The target is a DUF1876 domain-containing protein from Rhodoblastus sp., and the binder is an antibody Fv, made of a heavy and a light variable domain.

Target sequence: MALFHMQIVAPDGRDPTECQAELASSRDVWRWIEHVVLRDAHRDGTIRVRDARGDVVVLTGARAARACAIARRTGDALERLAIAV

Starting antibody: VH: QVQLVQSGAEVKKPGSSVKVSCKTSGGTFYYYDINWVRQAPGQGPEWMGRVLPILDTTNYAQKFQGRITITADKSTSTAYMELSSLTSEDTAIYYCARLNGGVYSYSREYWGQGTLVTVSS VL: QSVLTQPPSASGTPGQRVTISCSGSSSNIGSSYVNWYQHLPGTAPKLLMSSGTKRASGVPARFSGSKSGTSASLAISGLRSEDEADYYCASYDSSKSAYVFGGGTKLTVL

Here is the predicted structure of the unmutated complex.
Amino acid sequence: MALFHMQIVAPDGRDPTECQAELASSRDVWRWIEHVVLRDAHRDGTIRVRDARGDVVVLTGARAARACAIARRTGDALERLAIAV
Amino acid sequence: QVQLVQSGAEVKKPGSSVKVSCKTSGGTFYYYDINWVRQAPGQGPEWMGRVLPILDTTNYAQKFQGRITITADKSTSTAYMELSSLTSEDTAIYYCARLNGGVYSYSREYWGQGTLVTVSS
Amino acid sequence: QSVLTQPPSASGTPGQRVTISCSGSSSNIGSSYVNWYQHLPGTAPKLLMSSGTKRASGVPARFSGSKSGTSASLAISGLRSEDEADYYCASYDSSKSAYVFGGGTKLTVL
């Protein structure tokens, strides 16, 4: 388990959102980002995730992360459907 | 205005269990881990474990492994901590908290008001 | 025994500068952040400093912190009577996969 910090900076730079979570692995960092951007479809700006040392482990645009998350989940759903047929 | 509101004080007998609730209001529940920290009289704070509701993941301090269960109910925005096999050494104030780890310039944390659990015969 | 080591007490007179040390290891302070908390009886711990050096929201500028190697220090300048409290350092310990706290320092003013 490791501690991670997410900062989401709006395009105008105002009112950044900062939050943290303890995650089992760095793989879970991307899952965390995906859940956030999928739950808030209108979120824009830059997402920066740092580990407990302060090193940046993810830097992405919120819109790009959302697009990737949608594409990945759509692919997973189609894969599951194809298996069941 | 995020608030963490905990259930009331409890008096328990040795060998029993306690379940403390922590309701989040005024903000998003499922994005943030909810940590449980206790403080016994004359001692420093002690981290017990956490739950991250959006991922349904938990982690427990080794000391409590086997007798602690932390859960989250997303529909009520409430986290729960249950501690079993109580002894007098478990007498403490139990807090839930959204801890910030402190890596960024913004460093706000949110703590519940605390729940006193007294274990006595 | 606390994973992080603090002096059990500290004291000063109003207007003085006092420091409180916190000693850890490579598995906690040496590889992670340090937070400082002020604790007053009957209340939850209050975050004072994060990342060793950053003041939490609403904390006066007379509180400052530093971190070097496996150790950290909290400094309070312009000491006031309301600063009399318990002070705890905290960090994340990678070997324990847990938050860890110091044993606390009781600060007495006057």
């Amino acid at each position: 388990m490791a501690l991670f910090h997410m900062q989401i900076v709006a395009p105008d730079g105002r009112d950044p959102t900062e939050c943290q979570a303890e995650l089992a692995s760095s793989r879970d960092v991307w899952r965390w980002i995906e859940h956030v951007v999928l739950r808030d479809a209108h979120r824009d700006g830059t997402i920066r995730v740092r580990d407990a040392r302060g090193d940046v482990v993810v830097l992405t645009g919120a819109r790009a992360a959302r697009a990737c998350a949608i594409a990945r989940r759509t692919g997973d759903a189609l894969e599951r459907l194809a298996i069941a047929v | 205005q995020v608030q963490l509101v905990q259930s009331g004080a409890e008096v328990k007998k040795p060998g029993s269990s306690v379940k403390v609730s922590c309701k989040t209001s005024g903000g998003t529940f499922y994005y943030y881990d909810i940590n449980w920290v206790r403080q016994a009289p004359g001692q420093g704070p002690e981290w017990m474990g956490r739950v991250l509701p959006i991922l349904d993941t938990t982690n427990y301090a080794q000391k409590f492994q086997g007798r602690i269960t932390i859960t989250a109910d997303k529909s009520t925005s409430t986290a729960y901590m249950e501690l079993s096999s109580l002894t007098s050494e478990d007498t403490a104030i139990y807090y839930c908290a959204r801890l910030n780890g402190g890596v960024y310039s913004y460093s706000r944390e949110y703590w519940g008001q605390g729940t006193l659990v007294t274990v006595s015969s | 025994q606390s994973v992080l080591t603090q002096p059990p007490s500290a004291s000063g007179t109003p207007g003085q500068r006092v420091t409180i040390s916190c000693s850890g290891s490579s598995s906690n302070i040496g590889s992670s952040y340090v937070n400082w908390y002020q604790h007053l009886p009957g209340t939850a711990p209050k975050l004072l400093m994060s990342s060793g050096t950053k003041r939490a929201s609403g904390v006066p500028a007379r509180f400052s912190g530093s971190k070097s190697g496996t150790s950290a220090s909290l400094a309070i300048s312009g000491l006031r009577s309301e600063d009399e409290a318990d002070y705890y350092c905290a960090s994340y310990d990678s070997s324990k996969s847990a938050y860890v706290f110091g044993g606390g320092t009781k600060l007495t003013v006057l």

The site spans the target's strands, including L3 to H5 and E18 to E22, and a helix carrying R31, H35, V36 and R39. In the starting design, heavy CDR-H1 and CDR-H2 reached both the helix and a strand, while heavy CDR-H3 and the light chain met the strands.

Numbering runs sequentially along each chain. Antibody residues are labelled heavy or light, and the others are the target's. Each variant was compared with the parent, the best design up to that point. All structures and binding changes here are computational predictions, not experimental observations.

## Heavy Y32E and G102T

The first variant combined heavy Y32E and G102T, and the predicted effect was negative. In the parent, heavy Y32 rested against C19, while heavy G102 only grazed H5. The variant could not be placed reliably, leaving its contacts unknown. A new negative charge near E18 may have been unwelcome, as may a branched residue in place of a flexible glycine.

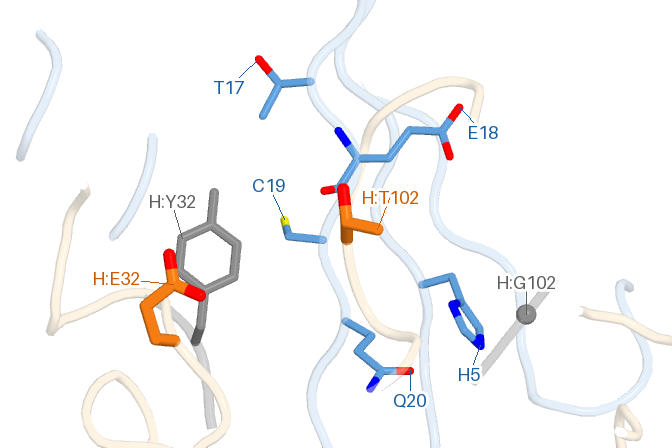
Heavy Y32E and G102T laid onto the parent's pose near H5 and T17 to Q20, with old side chains gray, new ones orange and target residues blue. Each close-up shows one of several predicted models, with close polar atoms joined by dashes; a bond that most other predictions lack is treated as absent in the text.

## Heavy L52R and V103Y

Heavy L52R with V103Y had a negative predicted effect. Heavy L52 had covered the small, nonpolar A21, and heavy V103 had sat against H5 and R50. Both replacements are larger and more polar, so crowding is plausible, but no dependable pose emerged to show it.

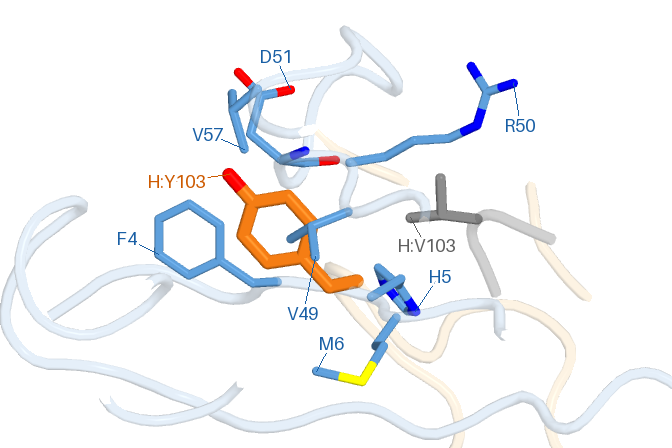
Heavy V103Y laid onto the parent's pose near target F4, H5 and R50.

## Heavy Y30Q and I54L

For heavy Y30Q and I54L, the prediction was negative. Both positions faced the helix, where heavy Y30 lay against R39 and hydrogen-bonded to it, and heavy I54 touched H35. Glutamine lacks tyrosine's flat surface, and leucine branches differently from isoleucine. With the new pose uncertain, neither change could be singled out.

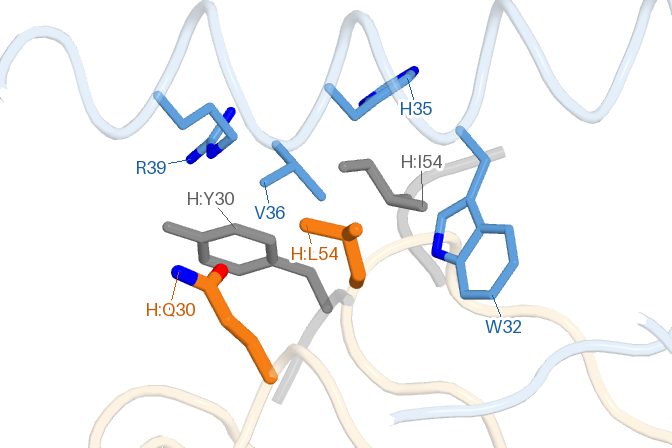
Heavy Y30Q and I54L beside target W32, H35, V36 and R39.

## Light Y33H and Y92F

Light Y33H and Y92F together gave a negative predicted effect. Light Y33 had contacted L3, and light Y92 had contacted E22. Histidine offers leucine less nonpolar surface, and phenylalanine has no hydroxyl to offer an acid. These are only possible reasons, since the model did not settle on a binding mode.

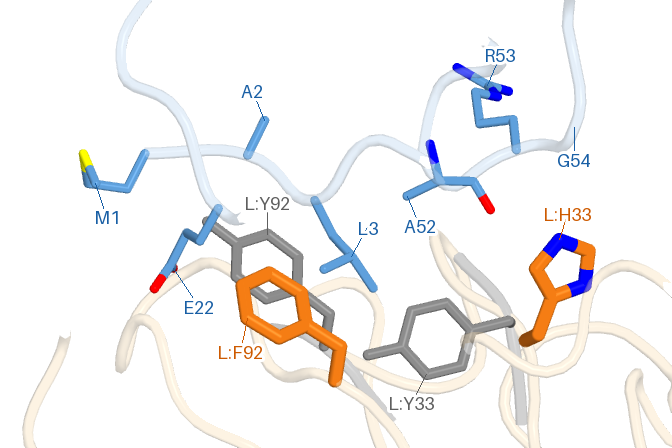
Light Y33H and Y92F near target M1, L3 and E22.

## Heavy Y106T and E109D

The predicted effect of heavy Y106T with E109D was strongly positive. Heavy Y106 had leaned on E18 and bonded to it through its own backbone. The smaller threonine gave up the packing but still hydrogen-bonded to E18. Heavy position 109 had no stable target contact before or after.

Further away, heavy D33 gained a backbone-to-backbone hydrogen bond with Q20 and contact with A21, and heavy N59 bonded to E22, though heavy Y104 lost its bond to the H5 backbone. The pair may have let the antibody sit more closely along the strand. Both mutations were carried forward.

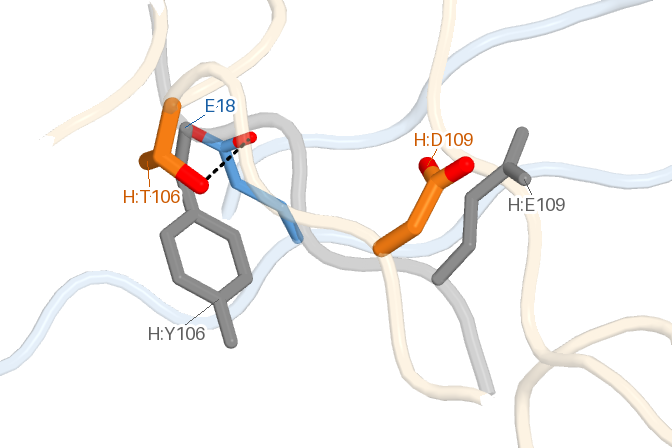
Heavy Y106T and E109D with target E18.

## Heavy L52T and T106I

Heavy L52T and T106I produced a large negative predicted effect. Threonine shortened the side chain that had covered A21, and isoleucine removed the hydroxyl from a residue that had bonded to E18. Either could have hurt, but the pose was too uncertain to trace the new contacts.

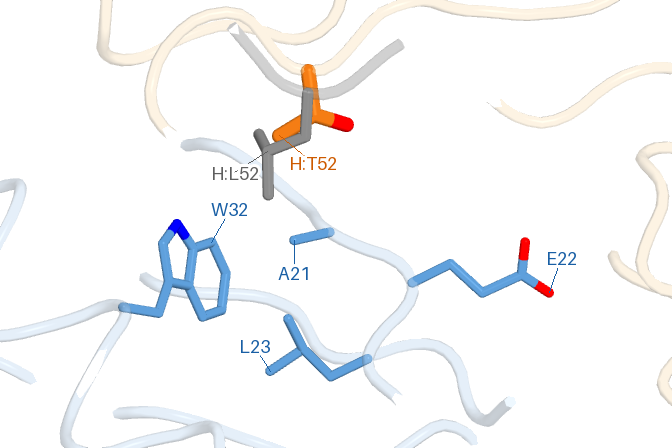
Heavy L52T near target A21, E22, L23 and W32.

## Heavy L52V and light Y99W

Pairing heavy L52V with light Y99W was strongly negative in the prediction. Valine is nonpolar but has less reach toward A21 than leucine. Light Y99 had both touched L3 and hydrogen-bonded to Q20, a double role that the bulkier tryptophan might not fill. No trustworthy pose was available to check.

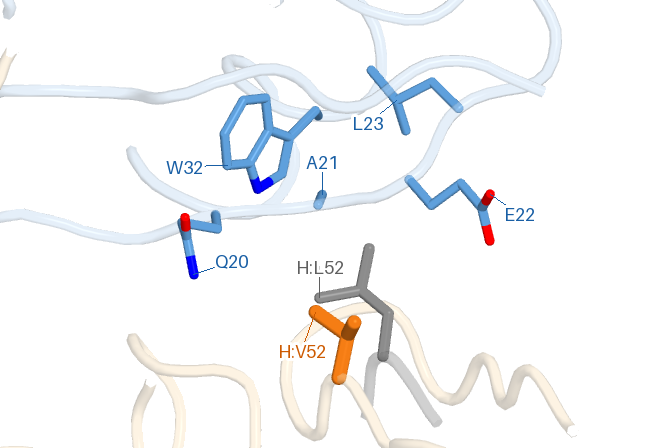
Heavy L52V beside target Q20 to L23 and W32.

## Heavy I54V and light Y92R

With heavy I54V and light Y92R, the predicted effect was negative. The valine kept isoleucine's contact with H35 but no longer reached V36. Light Y92 had touched L3 and hydrogen-bonded to E22; arginine left L3, formed a salt bridge with E22 and bonded to the M1 backbone.

Meanwhile, heavy R50 lost its own salt bridge to E22, and heavy D33 its backbone bond to Q20. The new ion pair seems to have displaced an existing one.

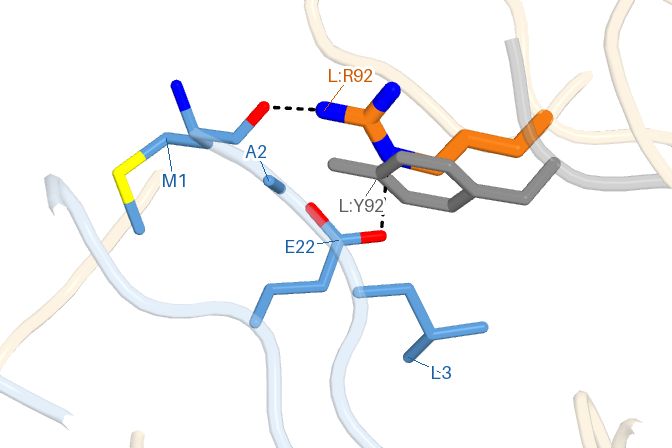
Light Y92R with target M1, A2, L3 and E22.

## Light S32I and S97D

Light S32I plus S97D had a strongly negative predicted effect. Light S32 had just brushed A52, and light S97 had rested against M1. Aspartate would bring a negative charge near E22, and isoleucine would add bulk, but the variant's placement was too doubtful to test either explanation.

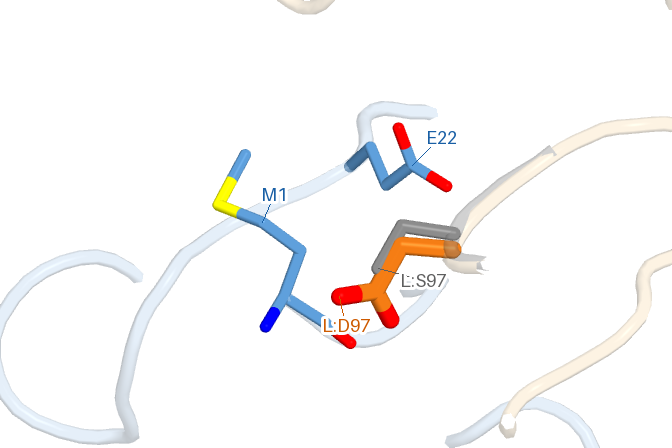
Light S97D near target M1 and E22.

## Heavy Y32F and light S97K

The prediction for heavy Y32F with light S97K was negative by a wide margin. Phenylalanine kept tyrosine's contact with C19 and added T17, while lysine touched M1 as serine had. Heavy N59, however, lost its contact with M1 and its hydrogen bond to E22. The long lysine may have disturbed that corner, though the contacts do not fully explain so large a drop.

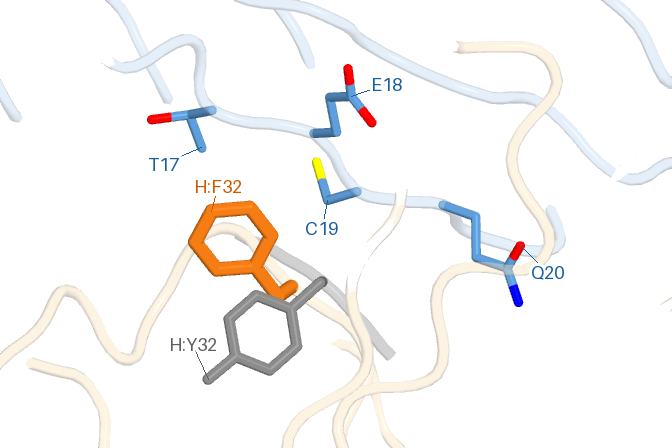
Heavy Y32F beside target T17 to Q20.

## Heavy L99P and R108K

Heavy L99P and R108K came out with a negative predicted effect. The backbone of heavy L99 had hydrogen-bonded to Q20, whereas proline hardly met it. Heavy G101 also lost its bond to Q20, and heavy R98 its bond to the E18 backbone. Heavy position 108 stayed without a lasting contact. Proline lacks a backbone NH and restricts loop shape, making it the likelier cause.

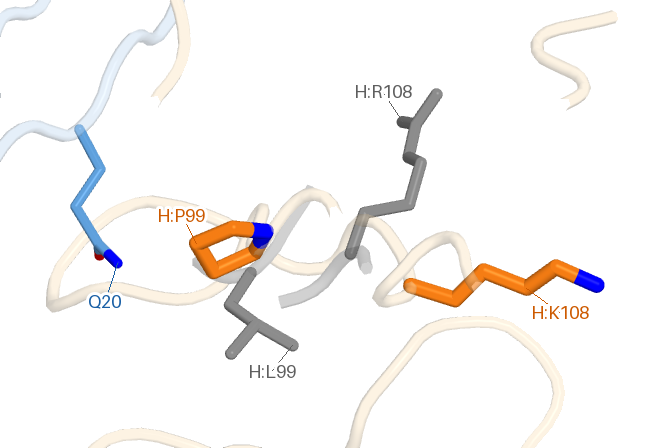
Heavy L99P and R108K with target Q20.

## Light Y33F and Y99R

The predicted effect was negative for light Y33F with Y99R. Phenylalanine preserved the contact of light Y33 with L3. Arginine kept the hydrogen bond of light Y99 to Q20 but lost its packing against L3, and heavy N59 stopped resting against M1 and E22. Keeping the polar bond alone was apparently not enough.

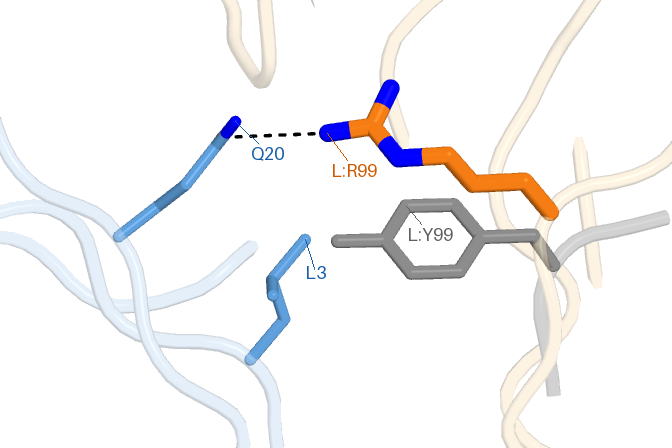
Light Y99R with target L3 and Q20.

## Heavy Y32N and light S32N

Heavy Y32N and light S32N had a positive predicted effect. Heavy N32 retained tyrosine's contact with C19, reached Q20 and hydrogen-bonded to its backbone. Light N32 only skimmed A52, like the serine before it, and heavy R98 lost its bond to the E18 backbone.

A short, neutral amide suits exposed strand backbone, and could do what the glutamate and phenylalanine tried at heavy position 32 did not. That is an inference, since the mutation was never tested alone. Both asparagines joined the parent.

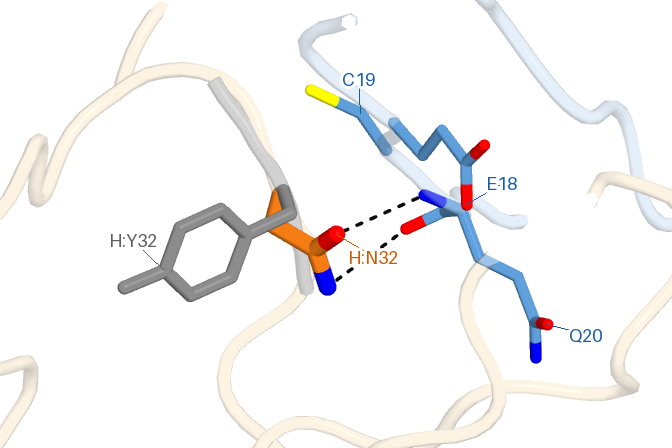
Heavy Y32N beside target E18, C19 and Q20.

## Heavy Y31N and D33N

Combining heavy Y31N and D33N gave a negative predicted effect. Heavy Y31 had spanned C19, V36 and R39, with a backbone bond to W32; asparagine bonded to T17 and D40 instead. Heavy N33 touched C19 and still bonded to the Q20 backbone, but lacked aspartate's contacts with A21 and E22.

The pose shifted, and heavy Y30 let go of R39. The new hydrogen bonds apparently did not make up for the weakened hold on the helix.

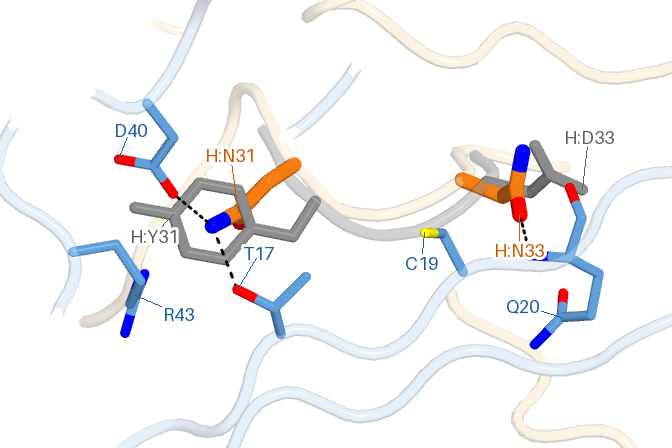
Heavy Y31N and D33N, with the parent laid onto the new pose, near target T17, C19, Q20 and D40.

## Heavy D33S and G101R

For heavy D33S with G101R, the predicted effect was large and negative. Serine hydrogen-bonded to E22 but lost aspartate's backbone pairing with Q20 and contact with A21. Arginine kept glycine's backbone bond to Q20, bonded further to that residue and formed a salt bridge with E22.

Heavy N59 lost its hold on E22, and light Y92 left L3. As with light Y92R, an extra arginine at E22 coincided with the loss of established contacts.

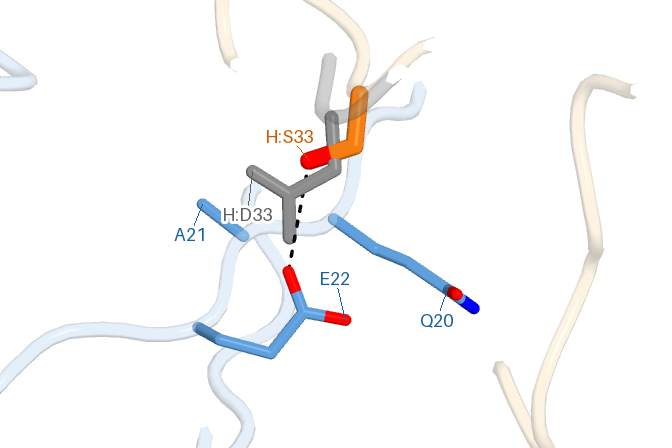
Heavy D33S with target Q20, A21 and E22.

## Heavy G102F and R108K

Heavy G102F with R108K was positive in the prediction. Heavy G102 had made no consistent contact, whereas phenylalanine hydrogen-bonded to Q20 through its backbone. Neighbouring heavy V103 gained contacts with L3, F4 and Q20. Heavy position 108 again had no stable contact, while heavy S105 lost a bond to E18 and light Y33 left L3.

Because the new bond came from the backbone, the benefit may lie in a reshaped loop more than in the aromatic ring. Both mutations were kept, with their separate contributions unresolved.

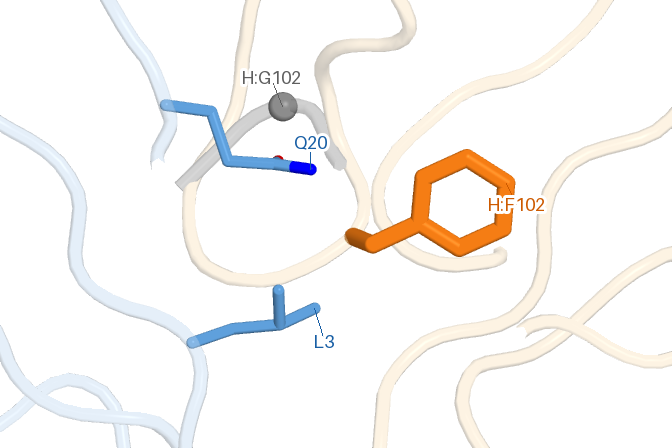
Heavy G102F, with the parent laid onto the new pose, near target L3 and Q20.

## Heavy I54Y and G101Q

Heavy I54Y and G101Q led to a strongly negative predicted effect. Heavy I54 had fitted against H35 and V36, and the backbone of heavy G101 had bonded to Q20. Both mutations add bulk at close contacts, which may have caused crowding, although the resulting pose was unreliable.

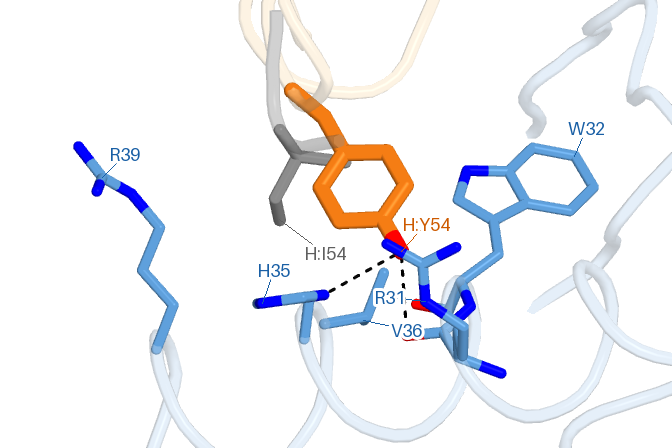
Heavy I54Y beside target R31, W32, H35, V36 and R39.

## Heavy L52R and light A98P

The predicted effect of heavy L52R with light A98P was strongly negative. Arginine put a long, charged side chain where leucine had covered A21. Light A98 had been at the fringe of E22, and proline could have strained its loop. Without a credible pose, both explanations remained tentative.

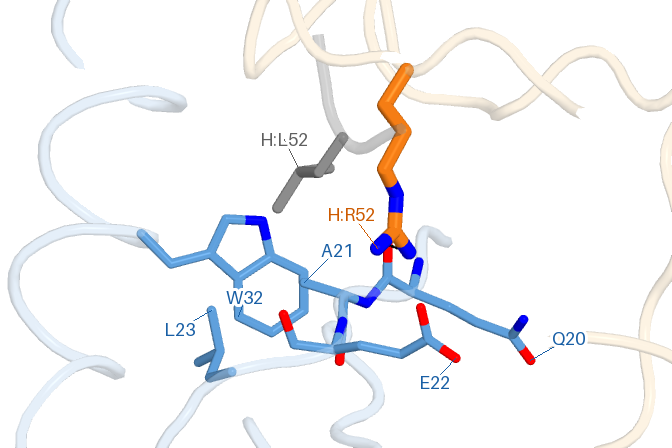
Heavy L52R near target Q20 to L23 and W32.

## What the target wants

The best design carried heavy Y32N, G102F, Y106T, R108K and E109D, plus light S32N. Its predicted binding was far better than the start's, and its interface was modelled with confidence.

Final antibody: VH: QVQLVQSGAEVKKPGSSVKVSCKTSGGTFYYNDINWVRQAPGQGPEWMGRVLPILDTTNYAQKFQGRITITADKSTSTAYMELSSLTSEDTAIYYCARLNGFVYSTSKDYWGQGTLVTVSS VL: QSVLTQPPSASGTPGQRVTISCSGSSSNIGSNYVNWYQHLPGTAPKLLMSSGTKRASGVPARFSGSKSGTSASLAISGLRSEDEADYYCASYDSSKSAYVFGGGTKLTVL

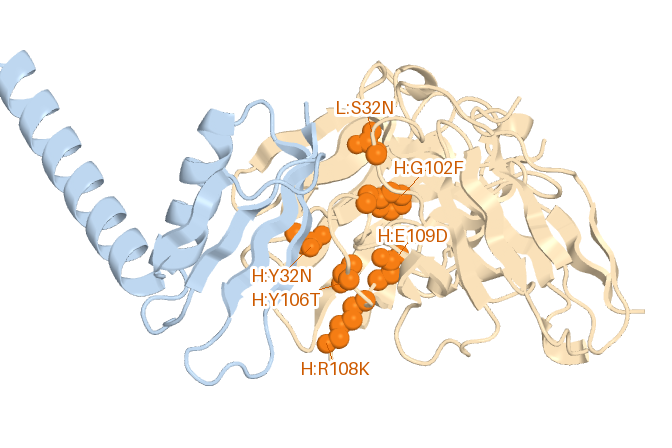
The final complex, with the target pale blue, the antibody pale orange and side chains that differ from the start as orange spheres.

The predictions favor a close fit along the strand from C19 to E22. Q20 is central, bonding to heavy N32 and D33, the backbones of heavy L99, G101 and F102, and light Y99. E22 is already served by heavy R50, heavy N59 and light Y92. The favored design also has threonine at heavy position 106, although its bond to E18 did not persist in the final interface.

Around this polar core, the predictions favor aromatic and aliphatic side chains: heavy Y30 at R39, heavy Y31 at C19 and V36, heavy I54 and L55 on the helix, and heavy L52 over A21. Heavy V103 and Y104 cover H5 and R50, while the tyrosines at light 92 and 99 meet L3.

They disfavor extra arginines around E22, proline at heavy 99, larger residues at heavy 101, and the replacements tried for heavy L52, heavy I54 and light S97. Since all mutations came in pairs, these preferences for individual positions remain inferences.